MoaD/ThiS family protein (Paenibacillaceae): nanobody design notes

Target, a MoaD/ThiS family protein from Paenibacillaceae: MRIEASVPGLLTDCTGGRAKFPLEADTLREALDRMFSDYPLLKRHVYNENGEVRKHVLLCYNKDNIDWLDDLDIPLRPGDKLFVMQLVSGG
Starting nanobody, numbered like the target, sequentially along the chain shown: QVQLQESGGGLVQPGGSLRLSCSASGSISDLNILGWYRQALGKQRELVANIFASGRAKYIDSVKGRFTISRDNAKNMVYLQMNSLKPEDTAVYFCNALEWDDGDDVLFSMYWGQGTQVTVSS

Predicted structure:
């Protein structure tokens, strides 16, 4: 299944200059694994040294924060999206 | 932009119950994720519960079965029902909201209330 991943403009240096890019995966877990395997510098910006998502970042699958999903082995569907979201500074 | 104000905290004996309320200055139907966090003295603020726009709720393991988050979009209120309270639940509880624009899916805003103290003591 091909889905679209999106990253903020400040992180495009980590993703080959692309703010949006495809991922080929059958489950959300596989999509996450492929994204961070393909873009290890992105992984460093998303996760801290303890393997936790940084406080100024969200990973969202469609409209859900991934950190709160019970199971990442969710089958992907056409039109599904994966977002790396960044907190708006100055708020 | 959105202002959040908590109420309902207080002193309660172990095993007791409290209901926290969070009033929003605007419509909560536009907010993507609503939640409650808590911060015990000398510790980092931790997530307690989230409720999503879909109505689905998630909880940390230590409060599952005891706490219930809910939302009332008509009243612009978020609630945290806390039952079977334990001394380790003692903390300042904060209402929290996350918001993002559907047209820009990679930036989000975060709003916090001022906090309400919950003390569970015999």
């Amino acid at each position: 299944m091909r889905i679209e991943a999106s990253v903020p403009g400040l992180l495009t240096d980590c993703t080959g200059g692309r703010a949006k890019f495809p991922l080929e995966a059958d489950t959300l877990r596989e999509a996450l694994d492929r994204m961070f395997s393909d873009y290890p510098l992105l992984k460093r910006h998303v996760y801290n040294e303890n393997g936790e998502v940084r406080k100024h970042v969200l990973l969202c699958y469609n409209k859900d924060n991934i950190d709160w999903l019970d199971d990442l082995d969710i089958p992907l569907r056409p039109g599904d999206k994966l977002f790396v979201m960044q907190l708006v500074s100055g708020g | 932009q959105v202002q959040l104000q908590e109420s309902g905290g207080g002193l309660v004996q172990p095993g007791g119950s409290l209901r926290l309320s969070c009033s929003a200055s605007g419509s909560i139907s536009d907010l993507n994720i609503l939640g409650w966090y808590r911060q015990a003295l000398g510790k980092q603020r931790e997530l307690v519960a989230n409720i999503f726009a879909s109505g689905r709720a998630k909880y940390i393991d230590s409060v599952k079965g005891r706490f219930t988050i809910s939302r009332d979009n008509a009243k612009n209120m978020v609630y945290l029902q806390m039952n079977s309270l334990k001394p380790e639940d003692t903390a300042v509880y904060f209402c929290n909201a996350l918001e993002w624009d559907d047209g820009d899916d990679v930036l989000f805003s975060m709003y916090w209330g001022q906090g309400t103290q919950v003390t569970v003591s015999s």

Everything below about structure or binding comes from computed models of the complex, judged at the interface, and not from measurement.

Trial 1 makes one swap in the binder's CDR2, N50->M, trading a polar amide for a longer, apolar side chain. The parent, here the starting design, has no reliably modelled pose, so what N50 touches is unknown. The modelled interface deteriorates, and the parent stays. M50 gives no dependable pose either, so the contacts cannot say why.

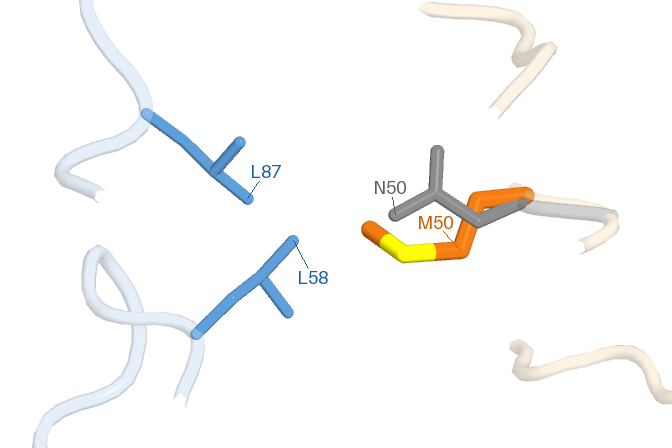
N50->M in close-up, old side chain gray, new one orange and target residues, including L58 and L87, blue, with the old binder laid onto the new pose. These views use one predicted model apiece and draw its polar contacts as dashes; the discussion ignores those that don't recur across predictions.

Trial 2 pairs Y59->N in CDR2 with F108->M in CDR3. Both replace an aromatic ring, one with a small amide and the other with a flexible apolar chain. The parent's contacts at both positions are still unknown. The pair is predicted to impair binding and is dropped. Again no trustworthy pose emerges, and the two swaps cannot be told apart.

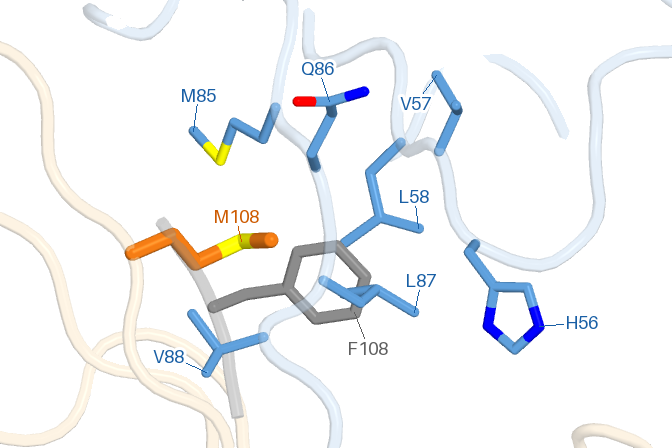
F108->M in close-up, with target residues H56, V57, L58, M85, Q86, L87 and V88.

Trial 3 changes two neighbors in CDR3, L107->I and F108->R. The first only moves a branch within an apolar side chain, while the second puts a positive charge where a ring was. Neither old residue has a known partner on the target. The result is expected to be a weaker binder, so the parent is kept. The arginine is the more drastic change, but without a reliable pose the blame cannot be assigned.

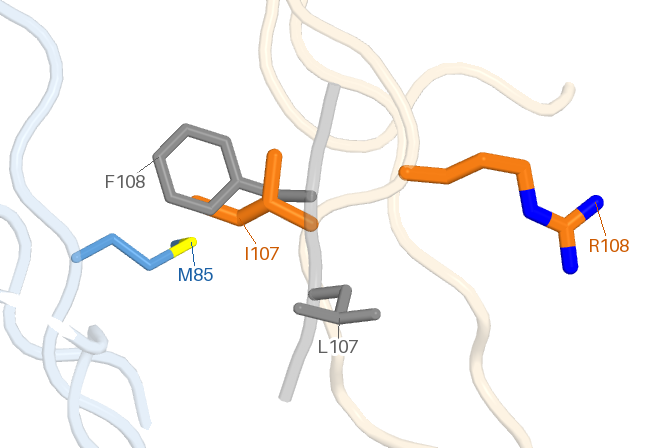
F108->R and L107->I in close-up near target residue M85, with the old binder laid onto the new pose.

Trial 4 combines K58->I in CDR2, which removes a positive charge, with F108->V in CDR3, which shrinks an aromatic side chain to a small apolar one. What K58 and F108 touch in the parent remains unresolved. This pair is predicted to be harmful and goes no further. The new model is no clearer than the old, so the cause stays open.

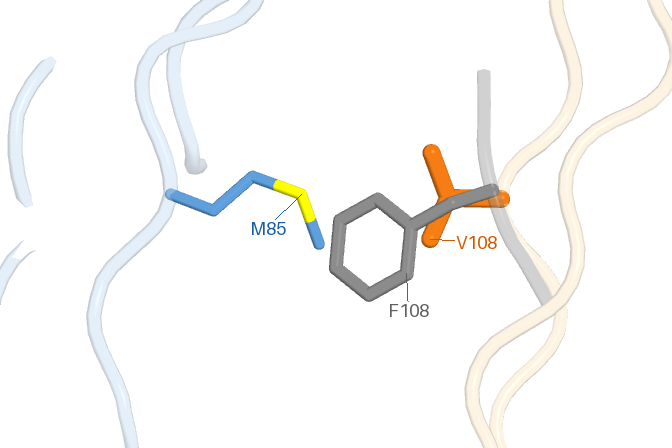
F108->V in close-up near target residue M85, with the old binder laid onto the new pose.

Trial 5 tests F108->L alone. Leucine is apolar like phenylalanine but has no ring, and F108's partners in the parent are still unknown. The modelled interface deteriorates, and the parent stands. With a single swap, the loss belongs to position 108. That hints that an apolar side chain is not enough there, though no dependable contacts back this up.

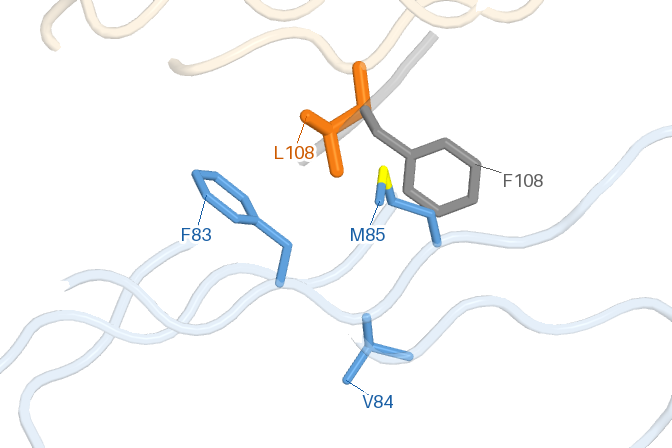
F108->L in close-up with target residues F83, V84 and M85, with the old binder laid onto the new pose.

Trial 6 joins Y59->R in CDR2, an aromatic residue exchanged for a charged one, to F108->I in CDR3, a ring exchanged for a branched apolar chain. Neither starting side chain has a known contact. The double swap is expected to be a weaker binder, and it is set aside. No reliable pose appears, so its two halves cannot be separated.

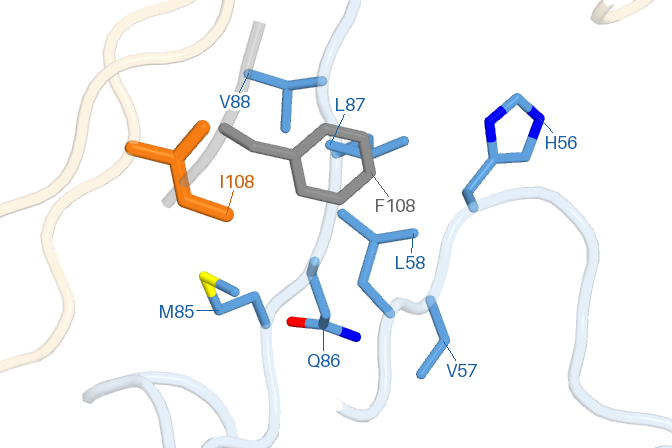
F108->I in close-up, with target residues H56, V57, L58, M85, Q86, L87 and V88.

Trial 7 brings R56->K in CDR2, which keeps the positive charge on a different side chain, and V106->P in CDR3, which replaces one apolar residue with another. The old contacts of both are unknown. This pair is predicted to be helpful and becomes the parent, now with a confident pose. P106 lies against the target's S6, V7, P8, F83, V84 and M85, and its backbone hydrogen-bonds to the backbone of Q86. K56 comes only lightly near W68 and D70. Valine is apolar too, so polarity alone does not explain the gain, which the two swaps share.

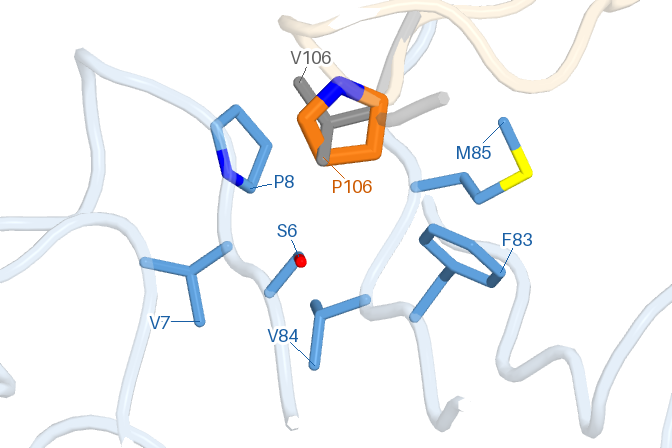
V106->P in close-up, with target residues S6, V7, P8, F83, V84 and M85.

Trial 8 swaps K58->S in CDR2 and W100->Y in CDR3. In the parent, K58 rests on the target's W68, and W100 covers L58, C60 and M85. The pair is predicted to be harmless, with no real change either way, and the parent is retained. S58 still meets W68, while Y100 keeps C60 and M85 but loses L58. The smaller tyrosine ring may simply reach less of the surface.

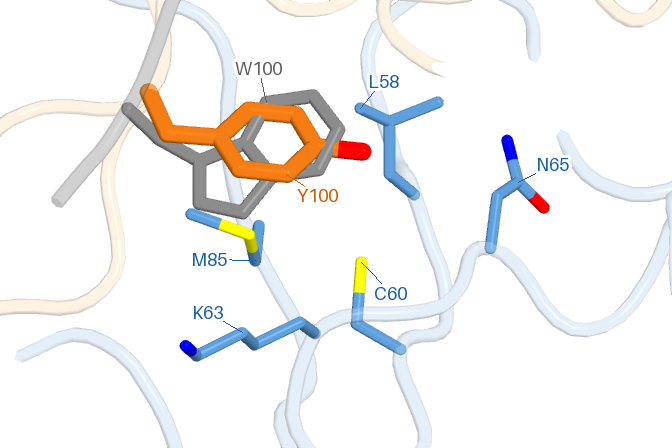
W100->Y in close-up, with target residues L58, C60, K63, N65 and M85.

Trial 9 makes F52->N in CDR2 and D102->F in CDR3. F52 sits on the target's W68; D102 has only a marginal contact with K63. The modelled interface improves, and both swaps are carried forward. N52 still touches W68, while F102 now covers C60, K63, F83 and M85. Nearby, W100 gains contact with N65 and a hydrogen bond to the backbone of K63, although L98 loses L58. An aromatic side chain probably suits this partly apolar patch better than a charged aspartate, but the pair was not split.

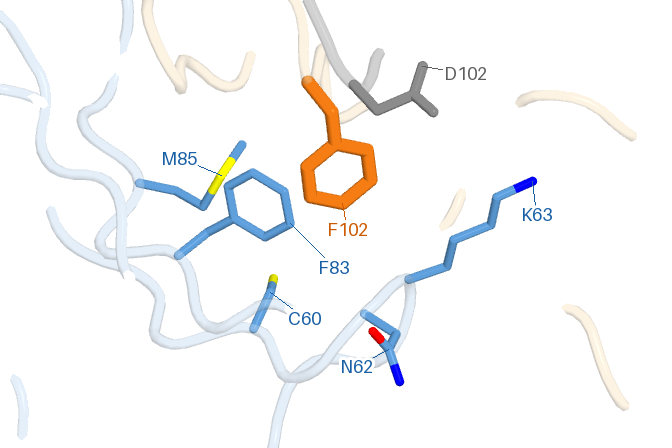
D102->F in close-up, with target residues C60, N62, K63, F83 and M85.

Trial 10 enlarges two side chains, N52->Y in CDR2 and F108->W in CDR3. N52 touches the target's W68. F108, now visible in the parent, packs against H56, V57, L58, M85, Q86 and L87, and its backbone hydrogen-bonds to the backbones of Q86 and V88. The double swap is predicted to impair binding severely, and the parent stays. The confident pose is lost altogether. Tryptophan's extra bulk may not fit where phenylalanine sits, but the tyrosine could share the blame.

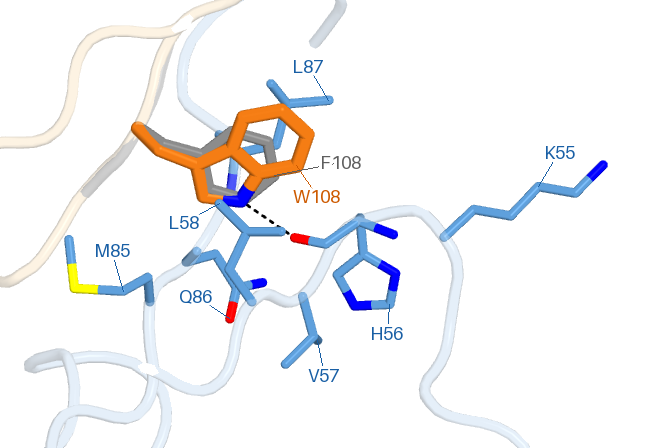
F108->W in close-up, with target residues K55, H56, V57, L58, M85, Q86 and L87.

Trial 11 neutralizes two acids in CDR3, D101->N and D105->N. D101 has only a slight contact with the target's M85, whereas D105 lies on P8 and hydrogen-bonds to the backbone of G9. Binding is predicted to stay about the same, so the parent is kept. N101 is as marginal as before. N105 loses P8 but keeps the bond to G9, which a neutral amide can evidently also make. D104 gains a salt bridge with the target's K20, without a visible benefit overall.

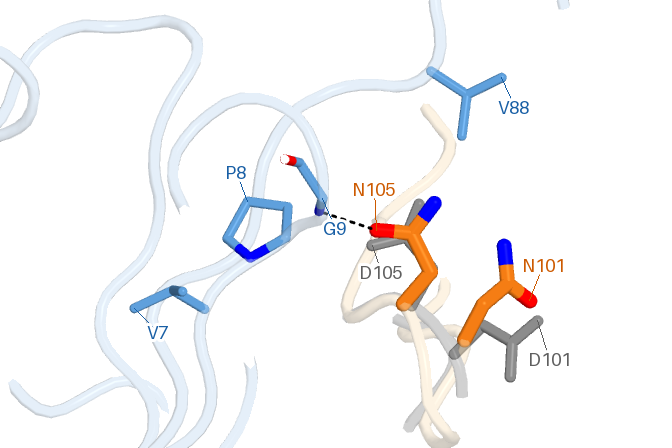
D105->N and D101->N in close-up, with target residues V7, P8, G9 and V88.

Trial 12 puts two larger aromatics opposite the target's W68, I33->Y in CDR1 and K58->W in CDR2. I33 packs on W68; K58 does too, and also hydrogen-bonds to the backbone of D67. The result is expected to be a weaker binder and is not adopted. Y33 reaches D64, N65 and W68 and bonds to the backbone of N65, while W58 stays on W68 and bonds to its backbone. However, N52 and K56 lose W68, and K56 also loses its salt bridge with D70. The added bulk probably crowds out these neighbors.

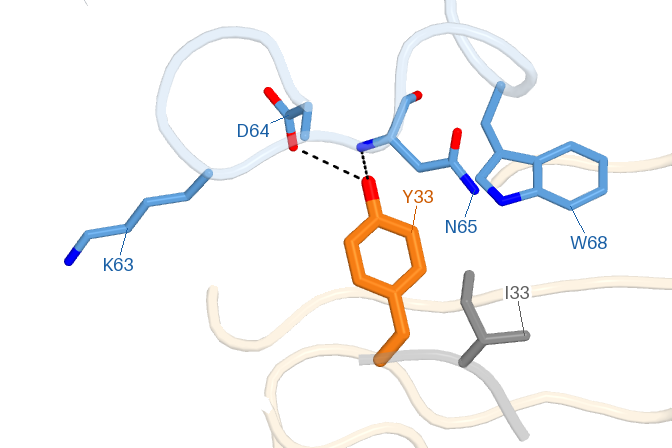
I33->Y in close-up, with target residues K63, D64, N65 and W68.

Trial 13 swaps P106->N and F108->V, both in CDR3. P106 packs on the target's S6, V7, P8, F83 and M85, with a backbone hydrogen bond to Q86; F108 has the broad contacts and two backbone bonds described in trial 10. The modelled interface deteriorates, and the parent remains. N106 bonds to S6 and to the backbone of V84 and keeps its own backbone bond to Q86, but it no longer packs on V7 or F83. V108 loses H56 and V57. The new polar bonds apparently do not make up for the lost apolar packing.

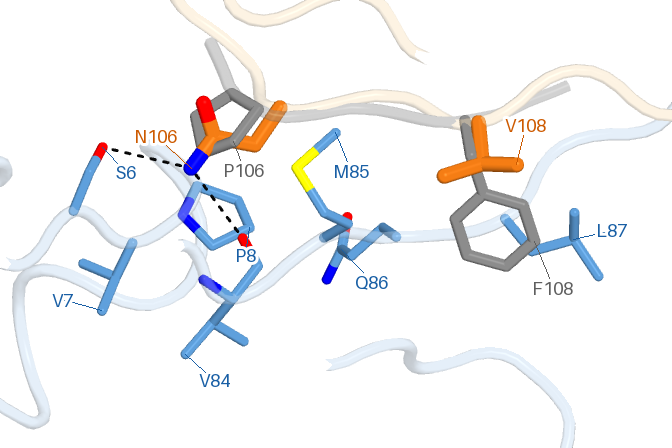
F108->V and P106->N in close-up, with target residues S6, V7, P8, V84, M85, Q86 and L87.

Trial 14 pairs N52->L in CDR2 with F108->T in CDR3. N52 touches the target's W68, and F108 spans the strand surface from H56 to L58 and M85 to L87. The pair is predicted to be very harmful and is rejected. No confident pose survives. Threonine is smaller and more polar than phenylalanine, a likely handicap on this surface, though the leucine may contribute.

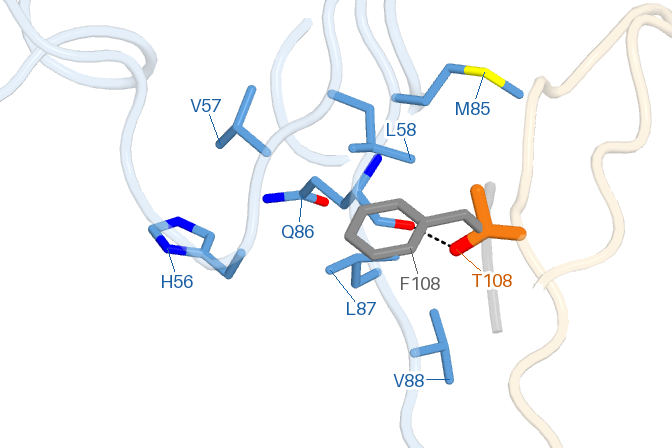
F108->T in close-up, with target residues H56, V57, L58, M85, Q86, L87 and V88.

Trial 15 takes F108->V by itself. The parent's F108 packs on the target's H56, V57, L58, M85, Q86 and L87, with backbone bonds to Q86 and V88. The swap is expected to give a much weaker binder, and the parent is retained. V108 keeps both backbone bonds but packs only on L58, M85 and L87. Since the backbone pairing survives, the loss more likely reflects the smaller side chain's reduced coverage.

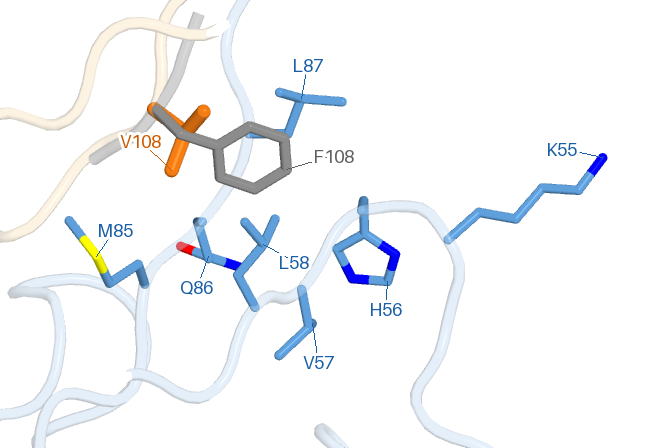
F108->V in close-up, with target residues K55, H56, V57, L58, M85, Q86 and L87.

Trial 16 enlarges a small apolar residue in CDR2, A57->L. A57 makes only a glancing contact with the target's W68. The swap is predicted to be neutral, so the parent does not change. L57 is no closer to W68 than alanine was, which fits the flat result: extra apolar bulk brings little if it finds no new surface.

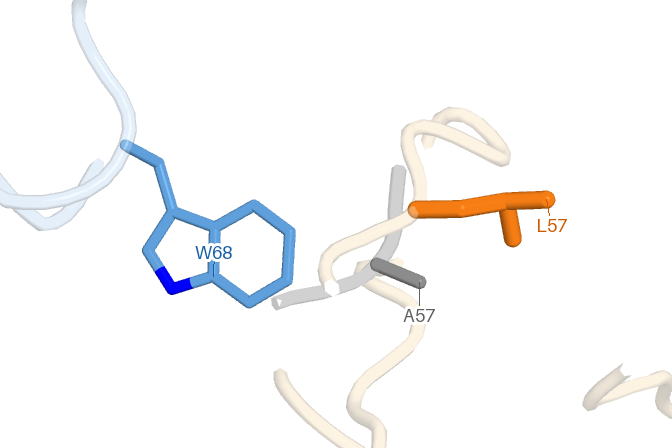
A57->L in close-up, with target residue W68.

Trial 17 returns to CDR3 with F108->M alone. It replaces the ring that packs on the target's H56, V57, L58, M85, Q86 and L87 with an unbranched apolar chain. Binding is predicted to be impaired badly, and the parent stays. The confident pose disappears. Methionine is apolar and fairly long, so the missing aromatic ring is the likelier problem.

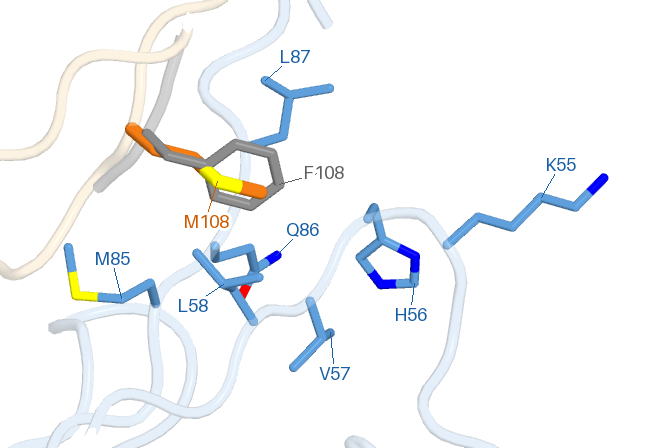
F108->M in close-up, with target residues K55, H56, V57, L58, M85, Q86 and L87.

Trial 18 replaces two CDR3 aromatics, W100->E and F102->S. W100 packs on the target's L58, C60, N65 and M85 and hydrogen-bonds to the backbone of K63; F102 covers C60, K63, F83 and M85. The modelled interface deteriorates sharply, and the pair is discarded. No dependable pose remains. A charged and a small polar side chain are probably poor substitutes for two rings over this patch, but their shares are unknown.

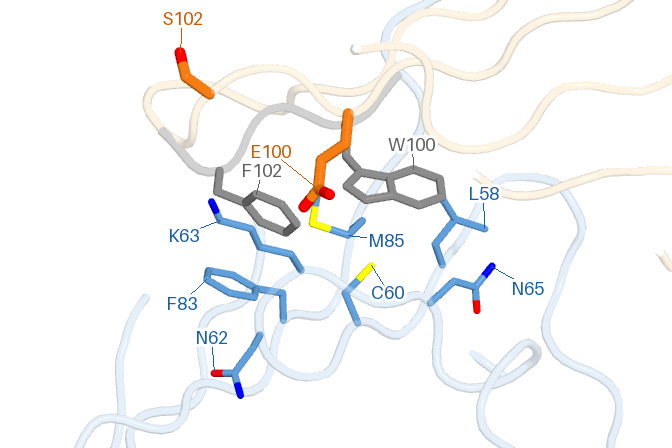
W100->E and F102->S in close-up, the variant laid onto the earlier design's pose, with target residues L58, C60, N62, K63, N65, F83 and M85.

Trial 19 makes W100->Y alone, this time beside F102 and with K58 intact. W100 has the contacts given in trial 18. The swap is predicted to improve binding greatly, and it is carried forward. Y100 keeps L58, C60, N65 and M85, and exchanges the bond to the K63 backbone for one to N65. D104 also gains a salt bridge with K20. Tyrosine may suit the site by joining an aromatic ring to a polar group, but the contacts do not fully explain so large a gain.

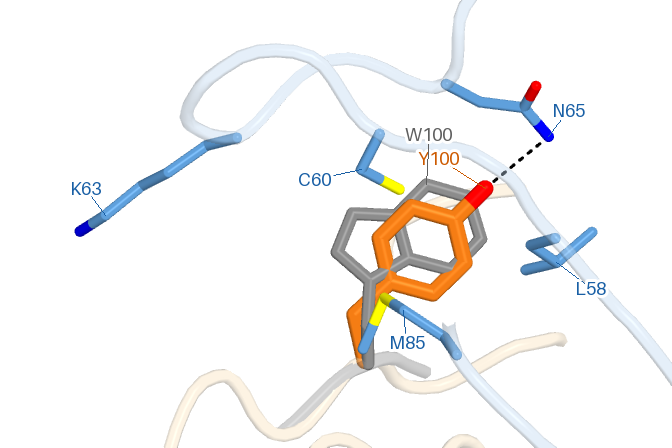
W100->Y in close-up, with target residues L58, C60, K63, N65 and M85.

The design from trial 19 is the best overall: QVQLQESGGGLVQPGGSLRLSCSASGSISDLNILGWYRQALGKQRELVANINASGKAKYIDSVKGRFTISRDNAKNMVYLQMNSLKPEDTAVYFCNALEYDFGDDPLFSMYWGQGTQVTVSS

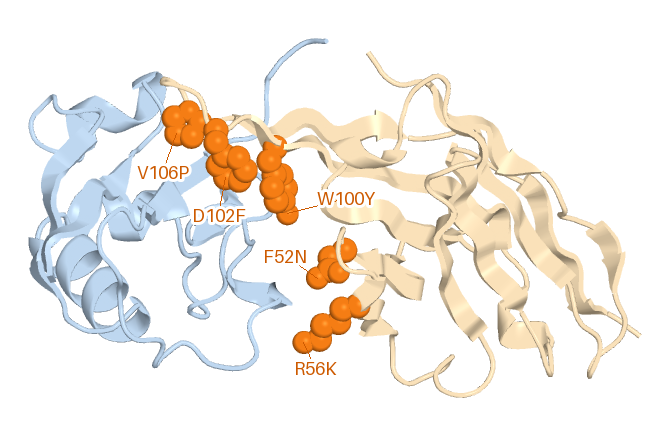
The whole final complex, target pale blue and binder pale orange, with side chains that differ from the start as orange spheres.

What this target wants, as far as the predictions go, is a CDR3 that lays apolar and aromatic side chains over its strands while pairing with them through the backbone. Position 108 is the clearest case: keep phenylalanine. Leucine, valine and methionine are each predicted to be worse on their own, and every pair that changes F108 loses too. The backbone bonds to Q86 and V88 are not enough without the ring.

At 100 and 102, the models favor aromatics over L58, C60, F83 and M85. Tyrosine at 100 is the best found, but its benefit depends on context, since the same swap made no difference in trial 8, alongside K58->S and before F102 was in place. Proline at 106 arrived with a gain and asparagine there with a loss, both in pairs, so the preference for an apolar residue is tentative.

Around W68, the predictions favor modest side chains: I33, N50, N52, K56 and K58 all touch it in the final model, and K56 also pairs with D70. N50->M was harmful alone, though before any reliable pose existed. Large aromatics at 33 and 58 together displaced their neighbors, and A57->L added nothing. The acids at 104 and 105 can reach K20 and the backbone of G9, but these look like minor contributions: D105->N, paired with D101->N, changed little, and the K20 salt bridge appeared there without a gain.

The main things to avoid are charged or small polar residues in place of the CDR3 aromatics, and extra bulk near W68 that costs existing contacts.